Interviewer: The target is a DUF3617 family protein from Hyphomicrobiales: MMRRPLALLVLMAAPTLAQAAGGPLDGNYGNKEGCIYARTGDSSGADDFFLLTKEALTTSVAACEIKKIGKTHGDTTDVTFSCQAEGEDSGGDIAGKVIRTGKDAVKVTMGDGSSYGPYKRCK

The starting minibinder is: PPAGLTKEEAIFYYLAQFLVKRLQREGKPVDEEEAERFADRWGFDDEERELFYRMVDEALAAQ

This is the structural model for those sequences.
Amino acid sequence: MMRRPLALLVLMAAPTLAQAAGGPLDGNYGNKEGCIYARTGDSSGADDFFLLTKEALTTSVAACEIKKIGKTHGDTTDVTFSCQAEGEDSGGDIAGKVIRTGKDAVKVTMGDGSSYGPYKRCK
Amino acid sequence: PPAGLTKEEAIFYYLAQFLVKRLQREGKPVDEEEAERFADRWGFDDEERELFYRMVDEALAAQ
């Protein structure tokens, strides 16, 4: 007969849910165009495109499969990428880091000197 | 996007859709010559090239 749901008090602990937003690959991160693509599956063909998912990092000039998600050290997660880029013949695996830079924001650095971000978590 | 794509297929589908949308915005035909030029510029090997062409067809069919 406890239909007066004190369980609502658990649901009202919204700050706890914000703290559970998790690590950098618990969602998608991108700019406007990247997040639209993640939501709709449709690209506009715009050059200003960035999308990071747990499967891939994609821009208008590079597409990287995530081969391995490694260890997390504080705000930084090691990731192995395999990238194809405009003007390059082929790439092997490249080490990278996904770095939490805010509550819902990340940046990415790669061993070749490339850097992306910061980008916010998609809706 | 088609359901059930592997990670690699999804990447090539994005690239295919990007090319299709760019060409249409520019008023250019989406034909074999443009797809081959894109594949050459990106350095696709034979298997990647075949996958990419298939994804271009899929992206066109989805419109």

Designer: Every structure and binding effect here is a computed best guess from structure prediction, not a measurement.

Interviewer: Take Y14→V + L15→Y, in the binder's first helix. The starting binder has no reliable placement on the target, so neither old residue has known partners. What is the predicted consequence for engagement?

Designer: Probably weaker engagement. Placement stays uncertain, and the two replacements cannot be judged separately. The starting design remains the parent sequence.

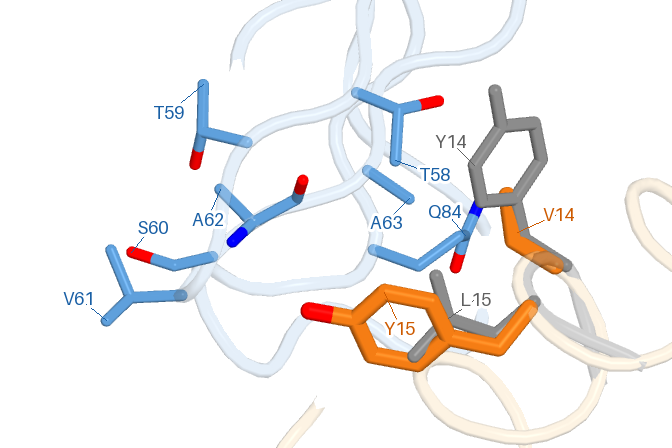
Y14→V + L15→Y near target T58 to A63 and Q84, with the old binder overlaid on the new pose: old side chains gray, new ones orange, target residues blue. In every panel, a dashed line is a polar contact in that particular model; a bond that most other predictions lack is treated as absent in the text.

Interviewer: I11→T + R22→Y changes two more first-helix residues without established contacts. Which direction does predicted affinity move?

Designer: Downward. The variant trades away a hydrophobic side chain and a positive charge, but without a dependable pose I cannot say which matters.

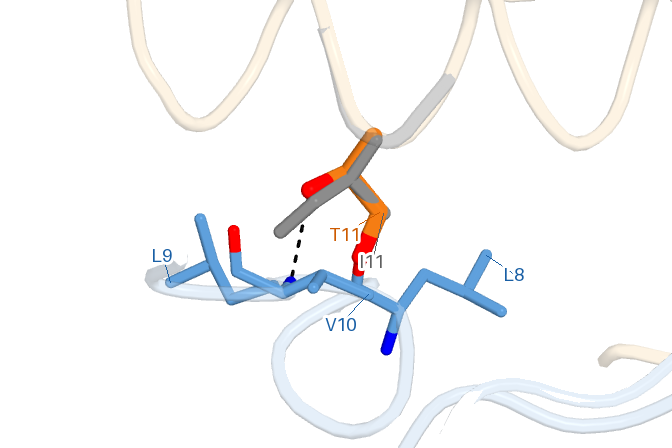
I11→T near target L8, L9 and V10, with the old binder overlaid on the new pose.

Interviewer: Binder K7, early in that helix, has no assignable partner either. Compared with the parent sequence, does K7→Y improve predicted binding?

Designer: No, it declines. Losing the flexible, positive lysine may be the cost, though there are no trustworthy contacts to confirm it.

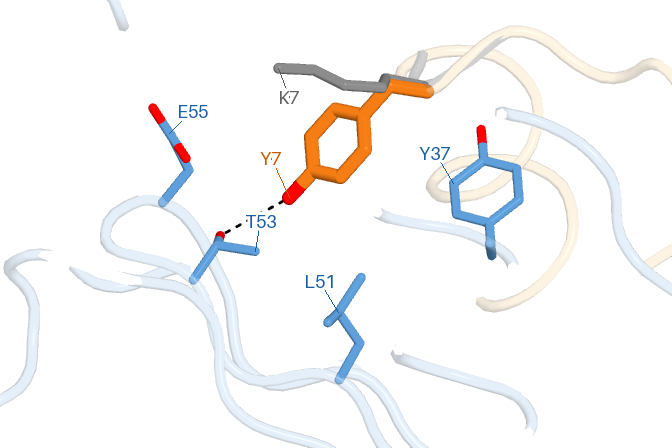
K7→Y near target Y37, L51, T53 and E55, with the old binder overlaid on the new pose.

Interviewer: Y14→N + W42→M replaces aromatics in the binder's first and second helices, both without known partners. Is this variant predicted to be better, worse or the same?

Designer: Worse. Two broad rings disappear together and the binder still fails to settle, so the cause is open.

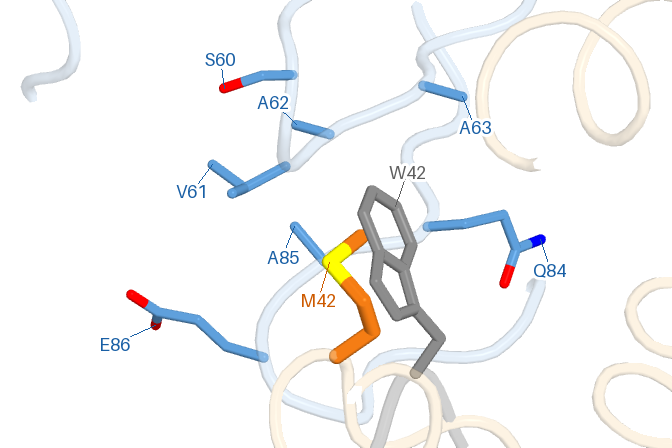
W42→M near target S60 to A63 and Q84 to E86.

Interviewer: In the binder's third helix, E48 has no defined contact. What do you expect E48→Y to do to engagement?

Designer: Probably weaken it. A bulky ring replaces an acid, but the pose is too doubtful to explain the decline.

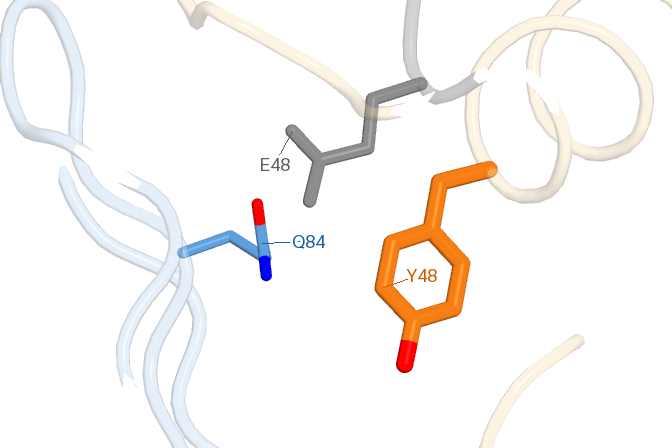
E48→Y near target Q84.

Interviewer: Return to binder I11, whose partners are still unknown. Where does predicted affinity go with I11→M?

Designer: It stays about put. Methionine preserves hydrophobic character, which may be why it is tolerated, but placement remains unresolved. I11 stays.

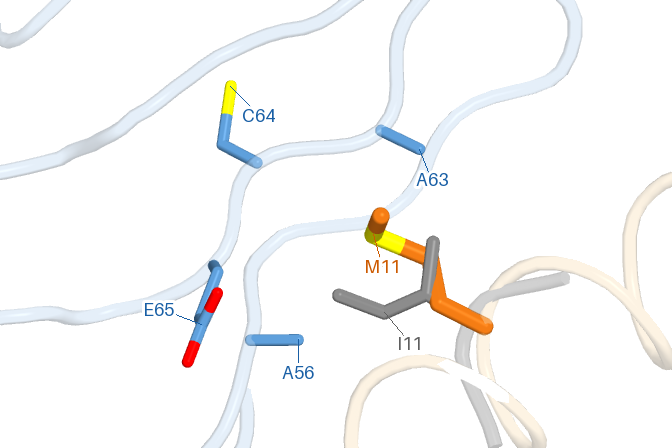
I11→M near target A56, A63, C64 and E65.

Interviewer: Binder W42 likewise has no settled contacts. Does W42→F improve modelled binding over the parent sequence?

Designer: No, it is roughly on a par. One aromatic ring seems able to stand in for another, though no clear pose emerges. W42 stays.

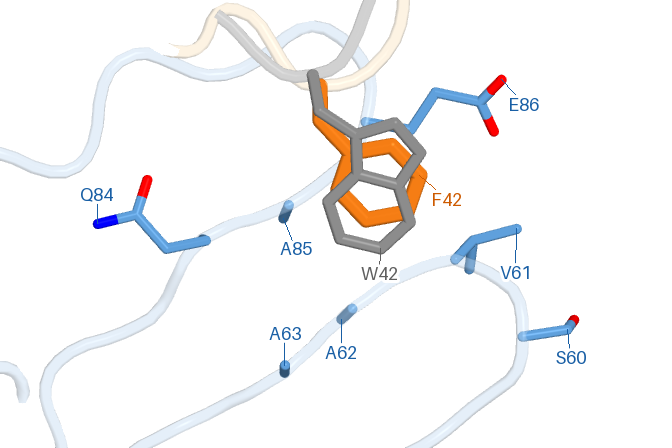
W42→F near target S60 to A63 and Q84 to E86.

Interviewer: And W42→R, putting a charge at that same position: better, worse or the same in the prediction?

Designer: Worse, again without a reliable pose. The position may prefer a nonpolar surface.

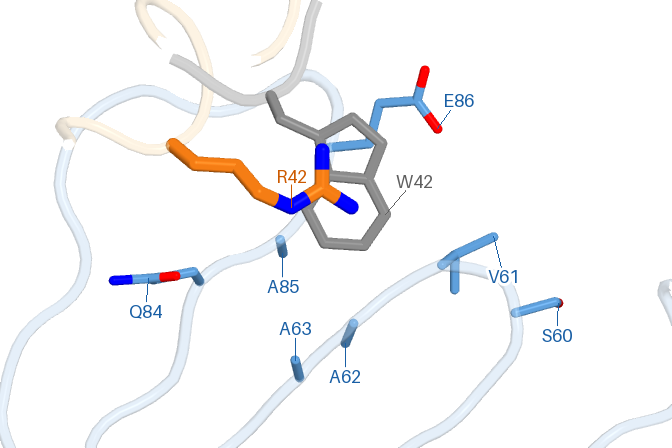
W42→R near target S60 to A63 and Q84 to E86.

Interviewer: Predict the consequence of W42→L, an aliphatic replacement for that tryptophan.

Designer: Probably weaker engagement, with placement still unclear. Since phenylalanine is tolerated and leucine is not, I tentatively infer that a flat ring matters beyond hydrophobicity alone.

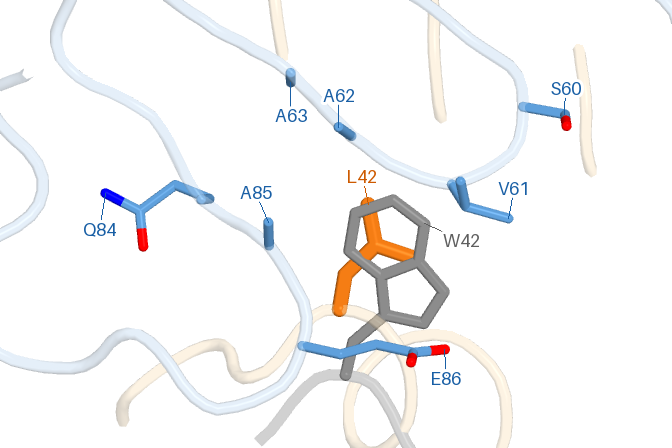
W42→L near target S60 to A63 and Q84 to E86.

Interviewer: Binder Y14 still has no identifiable partners. Which way does predicted affinity move with Y14→M alone?

Designer: Upward, and the binder now takes a defined position. M14 rests against target Y37 in a helix, F49 in a loop and T58 in a strand. A flexible, nonpolar side chain plausibly fits among them more easily than a bulky tyrosine. This variant becomes the parent sequence.

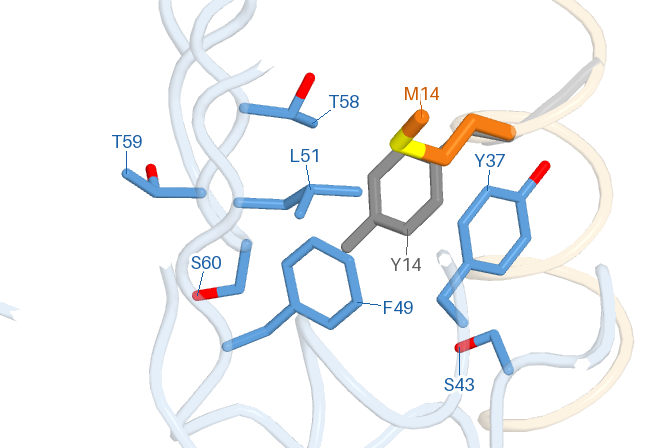
Y14→M among target Y37, S43, F49, L51, T58, T59 and S60.

Interviewer: In this parent sequence, first-helix A10 makes no lasting contact with the target. Does A10→R improve predicted binding?

Designer: No, it is about level. R10 forms a salt bridge with target E55. Binder W42 gains a hydrogen bond to target E86, while binder R41 stops packing against that glutamate. These shifts may cancel, and an exposed salt bridge often adds little because water competes for both charges. A10 stays.

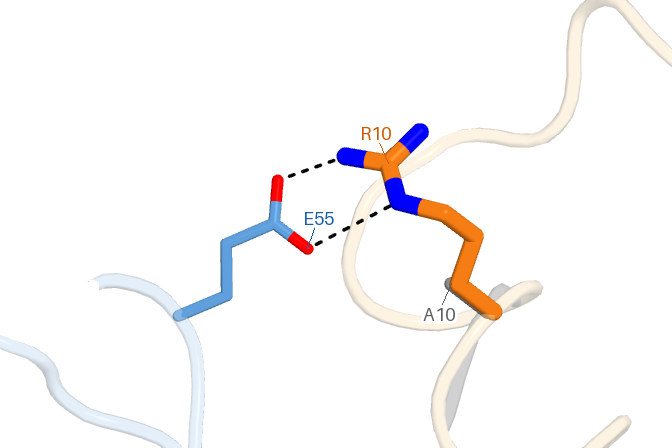
A10→R near target E55.

Interviewer: Now F12→V + M14→T, both in the first helix. F12 only grazes target Q84, while M14 sits against target Y37, F49 and T58. Is the predicted result better, worse or the same?

Designer: Much worse, and the defined pose is lost. I suspect threonine is too short and polar to replace methionine's packing, but F12→V could contribute too.

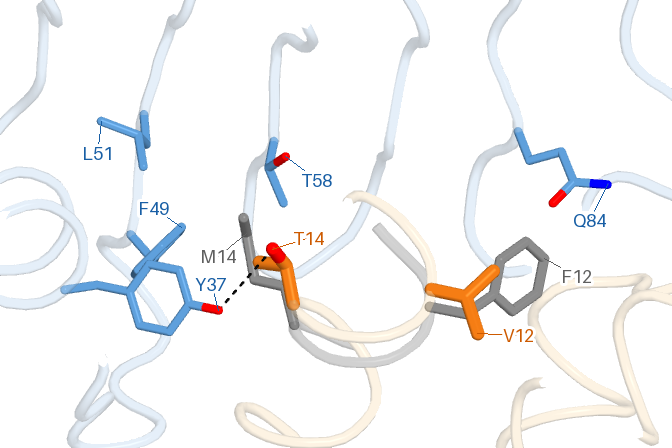
M14→T + F12→V near target Y37, F49, L51, T58 and Q84.

Interviewer: Consider K7→N + Y13→E in the same helix. K7 lies against target E55 and E65, forms a salt bridge with E65 and hydrogen-bonds to the I66 backbone. Y13 just brushes target Y37. What is the expected effect on engagement?

Designer: Probably far weaker engagement, with no dependable placement left. Asparagine lacks lysine's reach and charge, and the new glutamate adds negative charge toward an acidic surface. Either or both could be responsible.

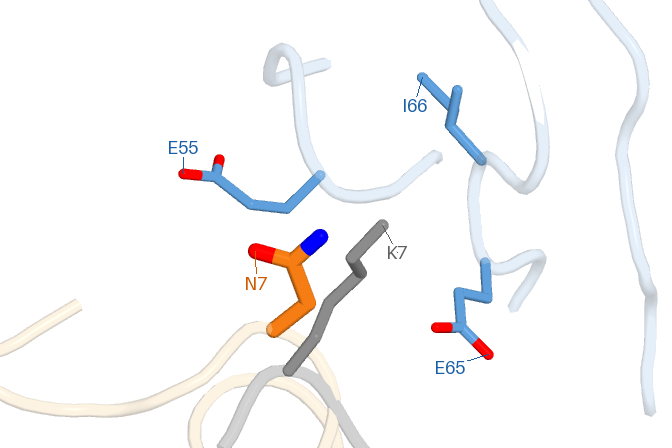
K7→N near target E55, E65 and I66.

Interviewer: With F18→R + E48→Q, first-helix F18 starts out against target loop residues G45, A46 and S60, and third-helix E48 hydrogen-bonds to target Q84. Which direction does modelled affinity take?

Designer: Upward. R18 hydrogen-bonds to the backbone of target T59 and S60, Q48 keeps the bond to Q84, and binder W42 gains one to target E86. Arginine can satisfy backbone carbonyls as phenylalanine cannot, and both replacements make the binder less negative, which may suit this acidic site. Neither earns the credit alone, and both enter the parent sequence.

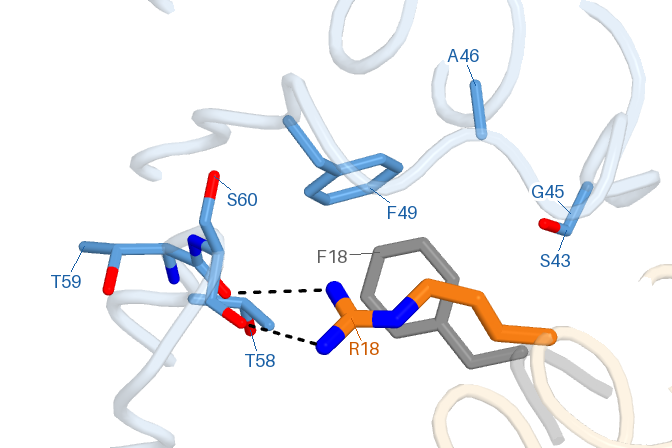
F18→R near target S43, G45, A46, F49, T58, T59 and S60.

Interviewer: K21→L + R25→Y lies further along the first helix. K21 hydrogen-bonds to the backbone of target S43 and touches S44, while R25 bonds to the backbone of target S44 and G45. Does predicted binding improve?

Designer: No, it declines sharply. L21 still touches S43 and S44, but Y25 has no persistent partner, and the backbone bonds from both positions are gone. This target loop probably favors long, positive hydrogen-bond donors, although the pair does not reveal which loss costs more.

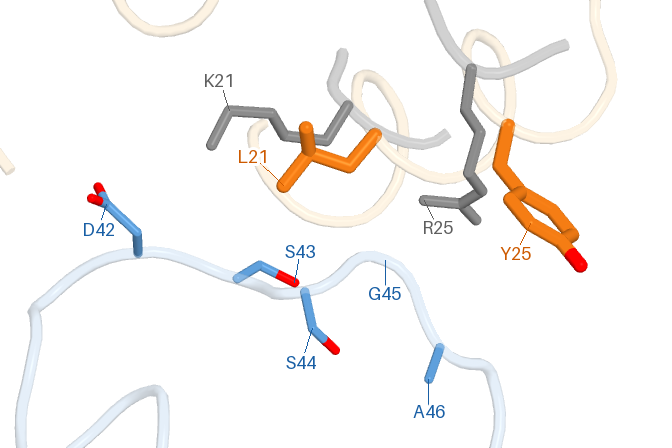
K21→L + R25→Y beside the target loop from D42 to A46.

Interviewer: Binder M14 still nestles against target Y37, F49 and T58. Is M14→H predicted to be better, worse or the same?

Designer: About the same. H14 touches the same residues, suggesting that suitable size and reach matter more than sulfur. Elsewhere, binder Q17 loses its packing against target D42, binder R22 its salt bridge with target D47, and binder Q48 its bond to target Q84. The contacts do not explain why those losses cost so little. M14 stays.

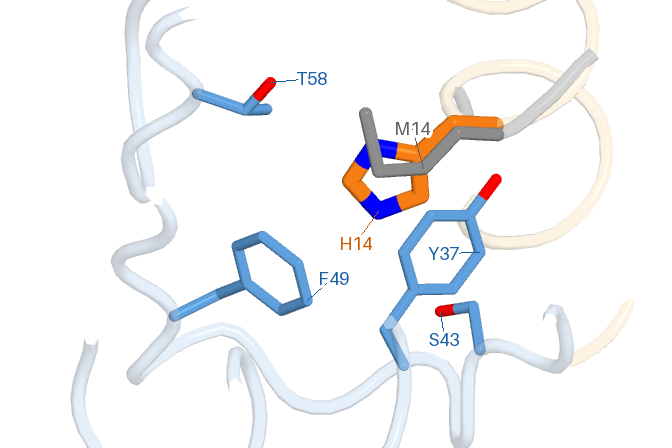
M14→H among target Y37, S43, F49 and T58.

Interviewer: First-helix F12 has no consistent target contact in the current parent sequence. Predict the consequence of F12→R.

Designer: Probably much stronger engagement. R12 hydrogen-bonds to Q84 on a target strand, and binder F44 now packs against Q84 too. Arginine's reach and positive charge likely put an idle position to use. There are apparent costs: binder E8 comes close to the like-charged target E65, and the contacts of binder Q17, R22 and R25 lose, respectively, packing on target S43, the salt bridge with D47 and the backbone bond to S44. So the new bond may not explain the whole gain. The replacement is kept.

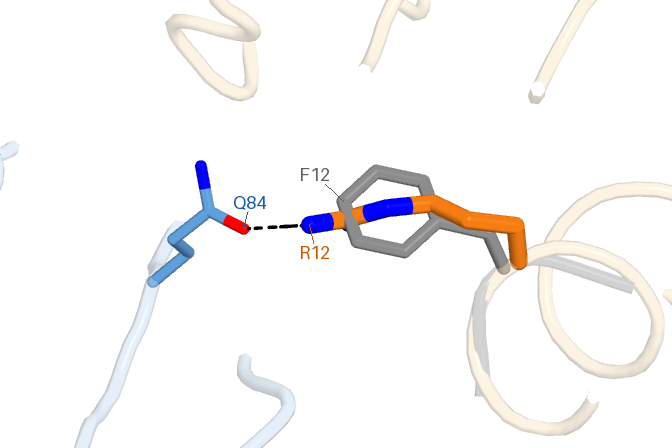
F12→R near target Q84.

Interviewer: Which design comes out best overall?

Designer: That one, carrying F12→R + Y14→M + F18→R + E48→Q. It is predicted to bind far better than the start, with a confidently modelled interface. Its sequence is: PPAGLTKEEAIRYMLAQRLVKRLQREGKPVDEEEAERFADRWGFDDEQRELFYRMVDEALAAQ

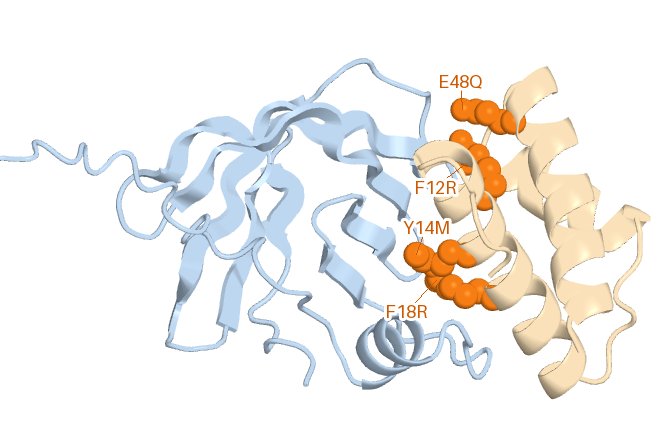
The whole final complex, with the target pale blue, the binder pale orange and side chains that differ from the start as orange spheres.

Interviewer: What does this target want from a binder?

Designer: The predictions favor a nonpolar core bordered by long hydrogen-bond donors, mostly on the first helix. Binder position 14 suits a medium-sized side chain, methionine or histidine, against target Y37, F49 and T58. Alongside it, binder I11 packs against target A56 and E65, and binder L15 against target A63. Position 42 appears to prefer an aromatic ring, with tryptophan covering target V61 to A63, Q84 and E86.

Around that core, binder K7 pairs with target E65 and binder R41 with target E86. Binder R12 and Q48 hydrogen-bond to target Q84, and binder R18 to the backbone of target T59. Binder Q17 and K21 bond to the target's G41 to S43 loop, with binder R25 resting against target G45.

The predictions argue against tyrosine at binder positions 7, 14 or 48, and against leucine or arginine at 42. On the less certain evidence of paired replacements, they also disfavor short side chains at 14 and removing the positive donors at 21 and 25. Added positive charge is not enough by itself: arginine brings a large predicted gain at position 12, but essentially none at 10.